Mutations in a minibinder directed at Cas2

The target is the bacterial CRISPR-associated endoribonuclease Cas2: MKPNSWRTMWVVAMFDLPVQTKAARQRYARFRKLLLENGFGQLQYSVYIRHCSSFARAQALVERIGPCAPKDGHVLFFFLTDKQYGMTREFFGPKTAHLRPKIPAQIELF

The starting design is a helical minibinder of 93 residues: DDDDEGEEEERELIQELWSLIFEITDNIRKGDYDAKKVAELAKEAKEAEDEVEKIAGDVDEDVRELLQILLMMLASLLAMLLRGYRRARRRRR

Co-folded model of the target and the binder:
């Protein structure tokens, strides 16, 4: 089923980036910083999540950030609806509480 | 009624998939590649995939989509784990 463009969305970013060399670790750190600066929170090692107010905004975010991924790795993005995230959220432990969106959806409309 | 039993099965499978996802990421983070553990995780992931296939026709579309997303996440993380495991075995020689 395709997400409705009018529904709020959660974007999950998962990346497999090399960390064997100093240069690779630096590229990893820069991409991780880019995700954090764009409102993602760390859910688990190499797994990040962010809330977006619409599917269109989630797509725009991915189209902006995806090309910034280091060429020597792989980055995947997944989209969850609010309902799907609600089913999921109840299984997260206290360690994931910090992954709540920093910016309310109403503010993101600006 | 059967809604209660079916919904509990769905919730348990969703929980199992997330638990596997987090266990795999934790093993990747630690870099502690035990061959028995890697094989166990791969087997559990395959069993979870089979369980999803068994119920896919009987669940709501939103639940089916979530299960497919979780399977895709799981497969990607398992591939990452296996690459790390193979790398670690080469270094032990």
């Amino acid at each position: 089923m395709k997400p409705n463009s009018w529904r709020t969305m959660w974007v999950v970013a998962m990346f497999d980036l090399p960390v064997q060399t100093k240069a690779a670790r630096q590229r990893y750190a820069r991409f991780r910083k880019l995700l954090l600066e764009n409102g993602f929170g760390q859910l688990q090692y190499s797994v990040y999540i962010r809330h977006c107010s619409s599917f269109a905004r989630a797509q725009a975010l991915v189209e902006r950030i995806g090309p910034c991924a280091p060429k020597d790795g792989h980055v995947l993005f997944f989209f969850l609806t609010d309902k799907q995230y609600g089913m999921t959220r109840e299984f997260f432990g206290p360690k994931t509480a910090h992954l709540r969106p920093k910016i309310p959806a109403q503010i993101e409309l600006f | 009624d059967d809604d209660d039993e079916g919904e509990e099965e769905e919730r348990e499978l969703i929980q199992e998939l997330w638990s596997l996802i987090f266990e795999i990421t934790d093993n990747i983070r630690k870099g502690d590649y035990d061959a028995k553990k890697v094989a166990e995780l791969a087997k559990e992931a395959k069993e979870a995939e089979d369980e999803v296939e068994k119920i896919a026709g009987d669940v709501d579309e939103d639940v089916r989509e979530l299960l497919q997303i979780l399977l895709m996440m799981l497969a990607s993380l398992l591939a990452m784990l296996l690459r790390g495991y193979r790398r670690a075995r080469r270094r032990r020689r």

The target site spans strands bearing Met14, Asp16, Leu43, Gln44 and Phe78, a loop bearing Tyr45, and a helical stretch from Lys83 to Phe91. The binder meets it with helices 1 and 3. All structures and binding effects described here are computational predictions, not measurements. Each design is made from, and compared with, the best one so far, called the template.

1. With Leu77 changed to Ala, the binder is predicted to hold the target more tightly. In helix 3, leucine rests against target Met14, which alanine only grazes. Binder Trp18 and Thr25 also lose contacts, so the contacts do not explain the gain. This design becomes the template.

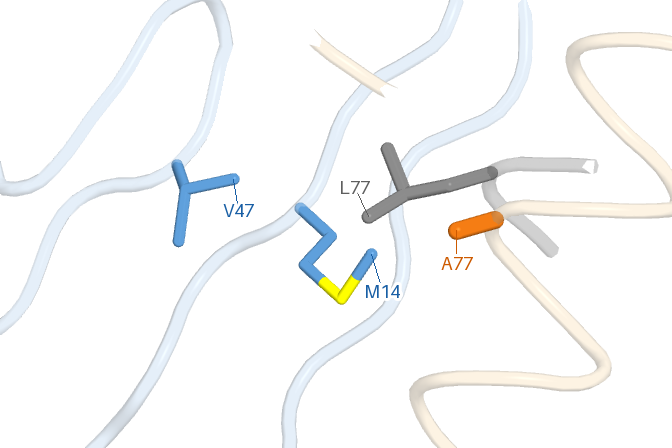
Leu77 to Ala near target Met14 and Val47, with the old side chain gray, the new one orange and target residues blue. Throughout, dashed lines are the polar contacts of just the one model drawn; the text follows the consensus of the predictions, so the two can differ.

2. Next to the template, the design with Glu65 to Asp and Leu66 to Ala is predicted to bind far worse. Both helix 3 side chains shorten: position 65 loses its hydrogen bond to target Gln84, and position 66 keeps Gln84 but no longer reaches target Met87. Either loss could be responsible.

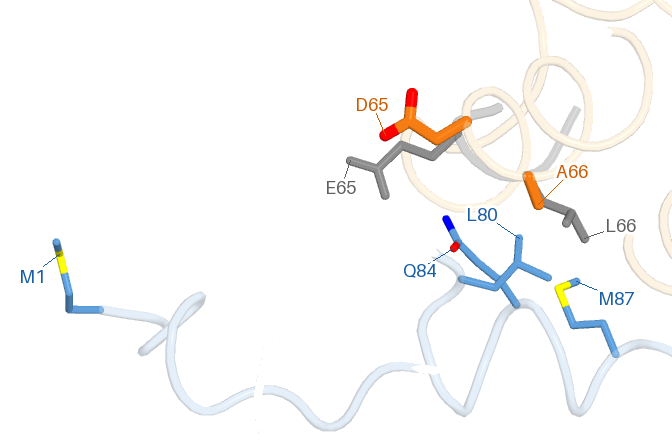
Glu65 to Asp and Leu66 to Ala, with target Leu80, Gln84 and Met87.

3. Gln68 to Lys together with Met80 to Leu makes for a much worse binder in the prediction. Position 68 has no lasting target contact in either form. Leucine at 80 stays against target Asp16 but trades target Phe15 for His74, and binder Arg83 loses its salt bridge to Asp16. That lost charge pair may matter, though neither mutation is isolated.

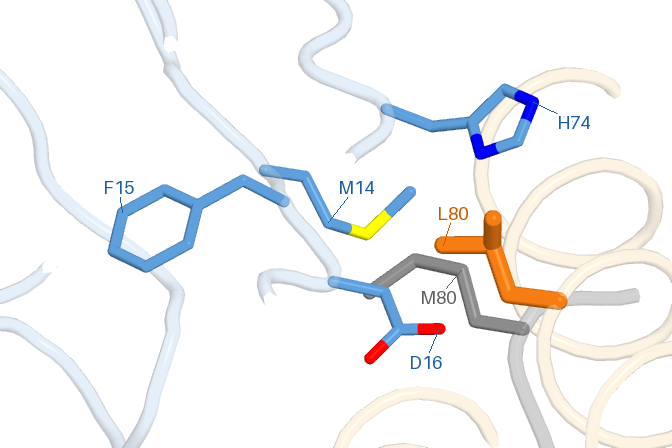
Met80 to Leu, with target Met14, Phe15, Asp16 and His74.

4. The design with Thr25 to Ala and Glu47 to Lys is predicted to bind more loosely than the template. In helix 1, threonine brushes target Gln44, Tyr45 and Val47, whereas alanine settles against Gln44. Binder position 47, in helix 2, makes no sustained target contact with either charge. The contacts offer no clear cause, and the two effects cannot be separated.

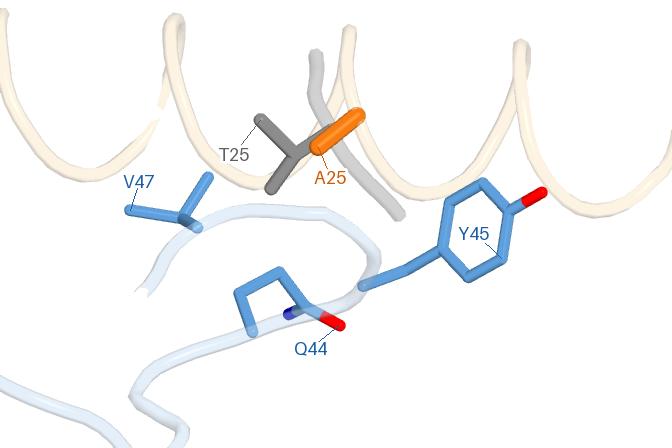
Thr25 to Ala, with target Gln44, Tyr45 and Val47.

5. When introduced into this binder, Leu66 to Tyr improves predicted binding. Tyrosine keeps leucine's contacts with target Gln84 and Met87, extends to target Leu80, and forms hydrogen bonds to the target's Thr88 and Gln84 backbone. A ring with a polar tip appears to suit this partly hydrophobic, partly polar patch. Binder Trp18 also gains target Leu43 and Tyr85, and the design becomes the template.

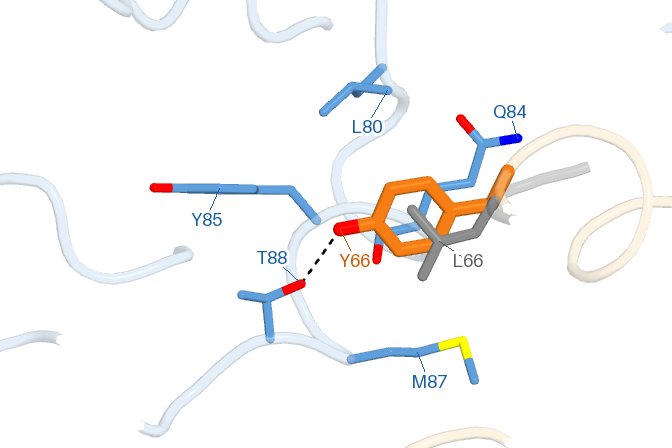
Leu66 to Tyr, with target Leu80, Gln84, Tyr85, Met87 and Thr88.

6. Taken on its own, Met80 to Asn appears neutral for predicted binding. Methionine lies across target Met14, Phe15 and Asp16, while the shorter, polar asparagine retains only Asp16. The methionine's additional contacts therefore seem to contribute little, and the template stands.

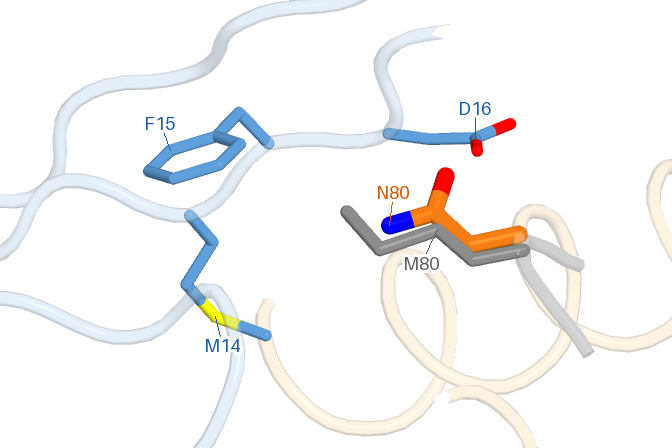
Met80 to Asn, with target Met14, Phe15 and Asp16.

7. With Arg83 changed to Trp, the binder is predicted to hold the target far more loosely. In helix 3, arginine forms a salt bridge with target Asp16 and lies against target His74. Tryptophan keeps the His74 contact but has no charge to offer the carboxylate. The salt bridge, also lost in design 3, is thus likely to be important.

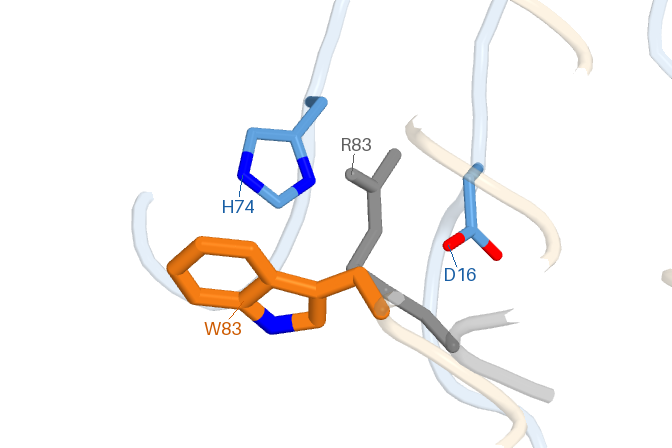
Arg83 to Trp, with target Asp16 and His74.

8. Next to the template, the design with Phe22 to Lys and Ile28 to Met is expected to bind worse. In helix 1, phenylalanine nestles among target Leu43, Gln44, Val47 and Phe91, of which lysine keeps only Gln44. Position 28 touches target Tyr45 with either side chain. Replacing a ring with a charge in hydrophobic surroundings is the likelier cause, but the paired mutations leave this unproven.

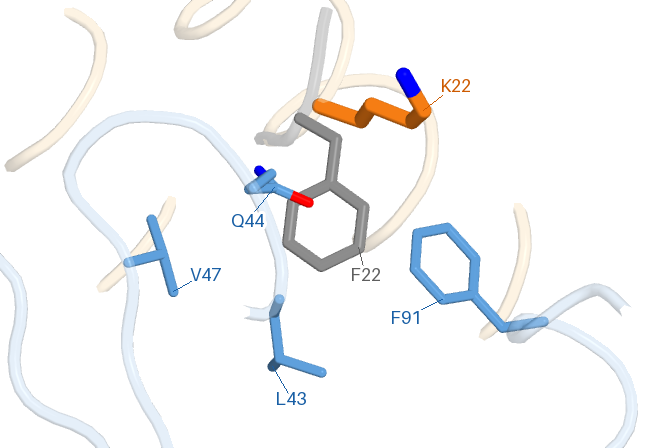
Phe22 to Lys, with target Leu43, Gln44, Val47 and Phe91.

9. Arg29 to Ile makes for a worse binder in the prediction. Like arginine, isoleucine in this helix 1 position touches target Tyr45, and it adds target Tyr28. However, binder Ile28 loses Tyr45 and binder Trp18 loses target Tyr85. The branched side chain may seat the helix less well than the long, flexible arginine.

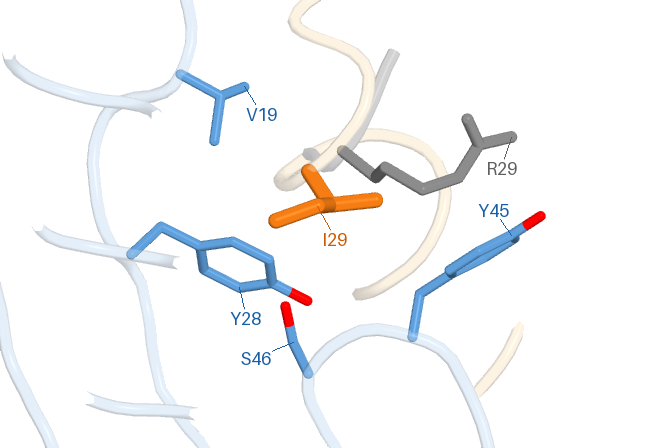
Arg29 to Ile, with the old binder overlaid on the new pose, near target Val19, Tyr28, Tyr45 and Ser46.

10. The design with Met73 to Trp is predicted to bind far more loosely than the template. In helix 3, methionine fits against Met14 and Phe78 on the target's strands. With tryptophan the binder cannot be placed reliably, so no new contacts can be described. A rigid double ring plausibly overfills a space that suits a flexible chain.

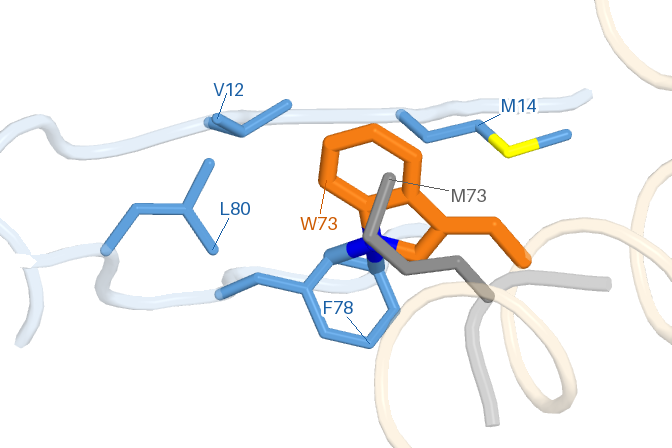
Met73 to Trp, with target Val12, Met14, Phe78 and Leu80.

11. When introduced into this binder, Tyr66 to Ser severely impairs predicted binding. Serine only skims target Gln84 and Met87, giving up target Leu80 and the tyrosine's hydrogen bonds. Binder Asp62 also loses its backbone hydrogen bond to Gln84. A hydroxyl seems of little use here without the ring's reach and bulk.

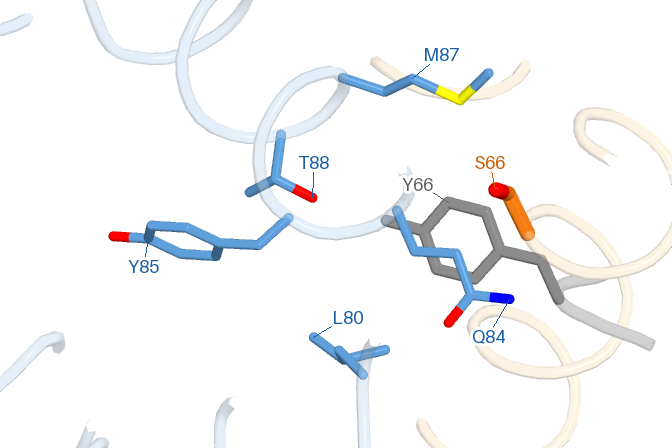
Tyr66 to Ser, with target Leu80, Gln84, Tyr85, Met87 and Thr88.

12. Taken on its own, Tyr66 to Val appears strongly unfavorable for predicted binding. Valine maintains contact with target Gln84 and Met87, but it misses target Leu80 and its side chain cannot form hydrogen bonds. As with serine, binder Trp18 loses target Leu43 and Tyr85. A small hydrophobic group seems no substitute for tyrosine either.

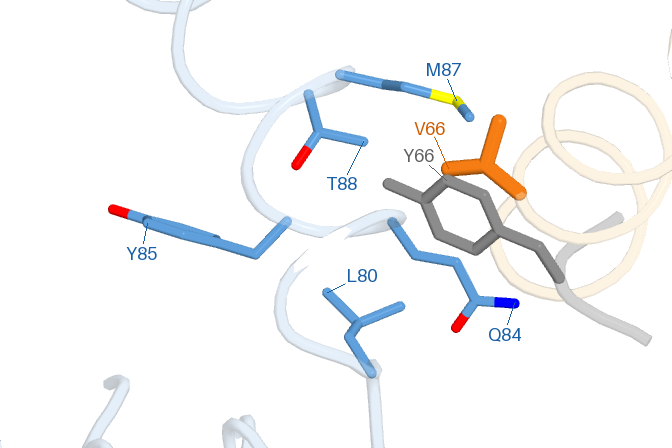
Tyr66 to Val, with target Leu80, Gln84, Tyr85, Met87 and Thr88.

13. With Phe22 changed to Tyr, the binder is predicted to hold the target more loosely. The ring keeps target Leu43 and Gln44 but exchanges target Val47 and Phe91 for Phe92, and the added hydroxyl finds no hydrogen bond on the target. Together with design 8, this suggests that the position prefers a wholly nonpolar side chain.

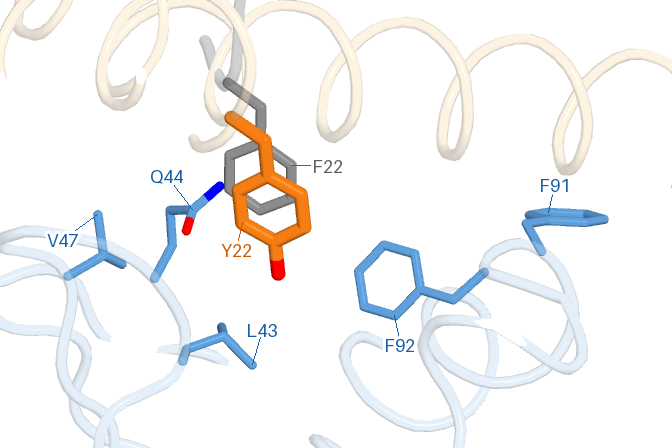
Phe22 to Tyr, with target Leu43, Gln44, Val47, Phe91 and Phe92.

14. Next to the template, the Gln15 to His design is predicted to bind about equally well. In helix 1, glutamine touches target Thr88, while histidine leans on target Phe91 instead. One contact apparently offsets the other, or neither matters much, and the template is unchanged.

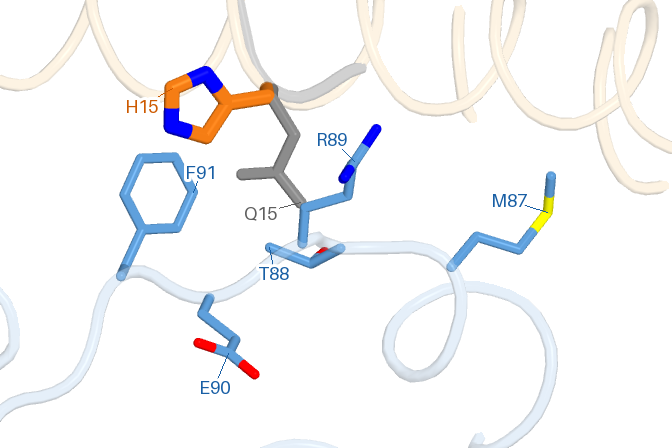
Gln15 to His, with target Met87, Thr88 and Phe91.

15. Thr25 to Trp makes for a much worse binder in the prediction. In the current template, threonine touches only target Val47, whereas tryptophan also spreads over target Met14, Gln44, Tyr45 and Ser46. Binder Met80 meanwhile loses Met14. The wider contact may reflect crowding, with the large ring intruding on a spot sized for a smaller residue.

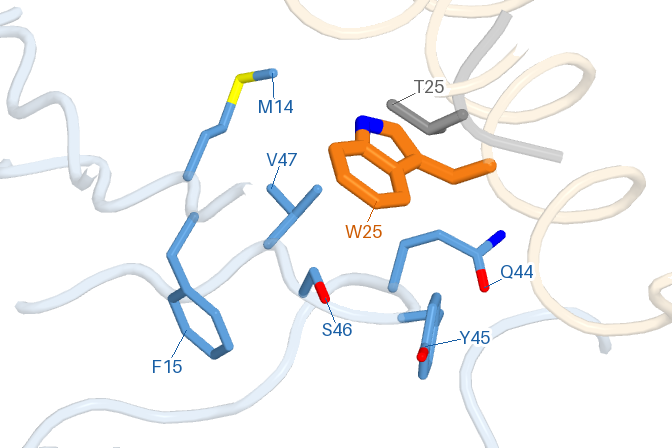
Thr25 to Trp, with target Met14, Gln44, Tyr45, Ser46 and Val47.

16. The design with Asp62 to Glu and Met80 to Phe is predicted to bind more tightly than the template. In helix 3, the longer glutamate keeps the backbone hydrogen bond to target Gln84 and adds a hydrogen bond to target Thr81, while the salt bridge to target Lys83 becomes a simple contact. Phenylalanine retains target Met14, Phe15 and Asp16 and reaches the hydrophobic target Leu76. Either mutation could account for the gain, and both enter the template.

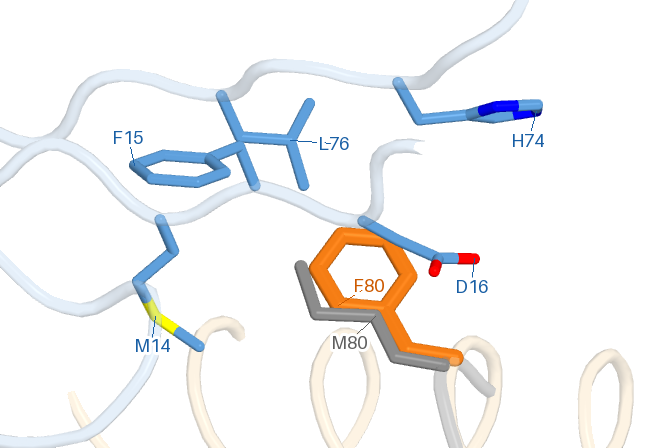
Met80 to Phe, with target Met14, Phe15, Asp16, His74 and Leu76.

17. When introduced together, Glu62 to Phe and Arg87 to Lys severely impair predicted binding. Phenylalanine lies against target Lys83, Gln84 and Met87 but lacks the hydrogen bonds to target Thr81 and Gln84. Near the end of helix 3, arginine forms a salt bridge with target Asp16, whereas the shorter lysine holds no lasting target contact despite its like charge. Both mutations remove polar interactions, so neither can be singled out.

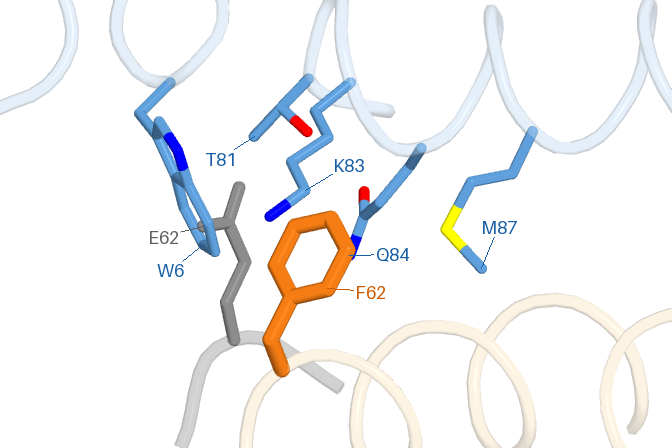
Glu62 to Phe, with target Thr81, Lys83, Gln84 and Met87.

The best design overall is design 16, which carries Asp62 to Glu, Leu66 to Tyr, Leu77 to Ala and Met80 to Phe. It is predicted to bind far better than the starting design, and its interface is modelled with confidence.

Its sequence is: DDDDEGEEEERELIQELWSLIFEITDNIRKGDYDAKKVAELAKEAKEAEDEVEKIAGDVDEEVREYLQILLMMLASALAFLLRGYRRARRRRR

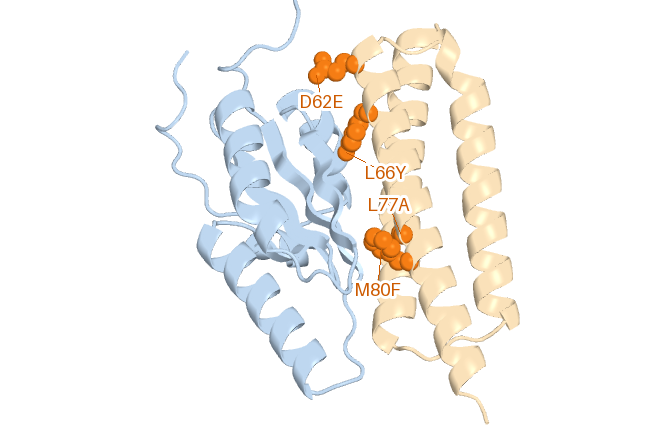
The final complex, with the target pale blue, the binder pale orange and the side chains that differ from the start as orange spheres.

For this target, the predictions favor a hydrophobic core bordered by specific polar contacts. On binder helix 3, they favor tyrosine at 66 against target Leu80, Gln84, Met87 and Thr88; its hydrogen bonds are absent from the final model, so its size and shape may matter most. They also favor methionine at 73 against target Met14 and Phe78, a small residue at 77, and arginine at 83 paired with target Asp16, which binder Arg87 also engages. Glutamate at 62, hydrogen bonded to target Thr81 and Gln84, and phenylalanine at 80, reaching target Leu76, are supported only as a pair.

On binder helix 1, the predictions favor phenylalanine at 22 against target Leu43 and Val47, a compact threonine at 25, and arginine at 29 beside target Tyr45. Binder Trp18 and Ile69 also form part of the interface but are never varied, while position 15 tolerates histidine. The changes to avoid are tryptophan at 25, 73 or 83, small residues at 66, added polarity at 22, isoleucine at 29, and any that break the salt bridges to target Asp16.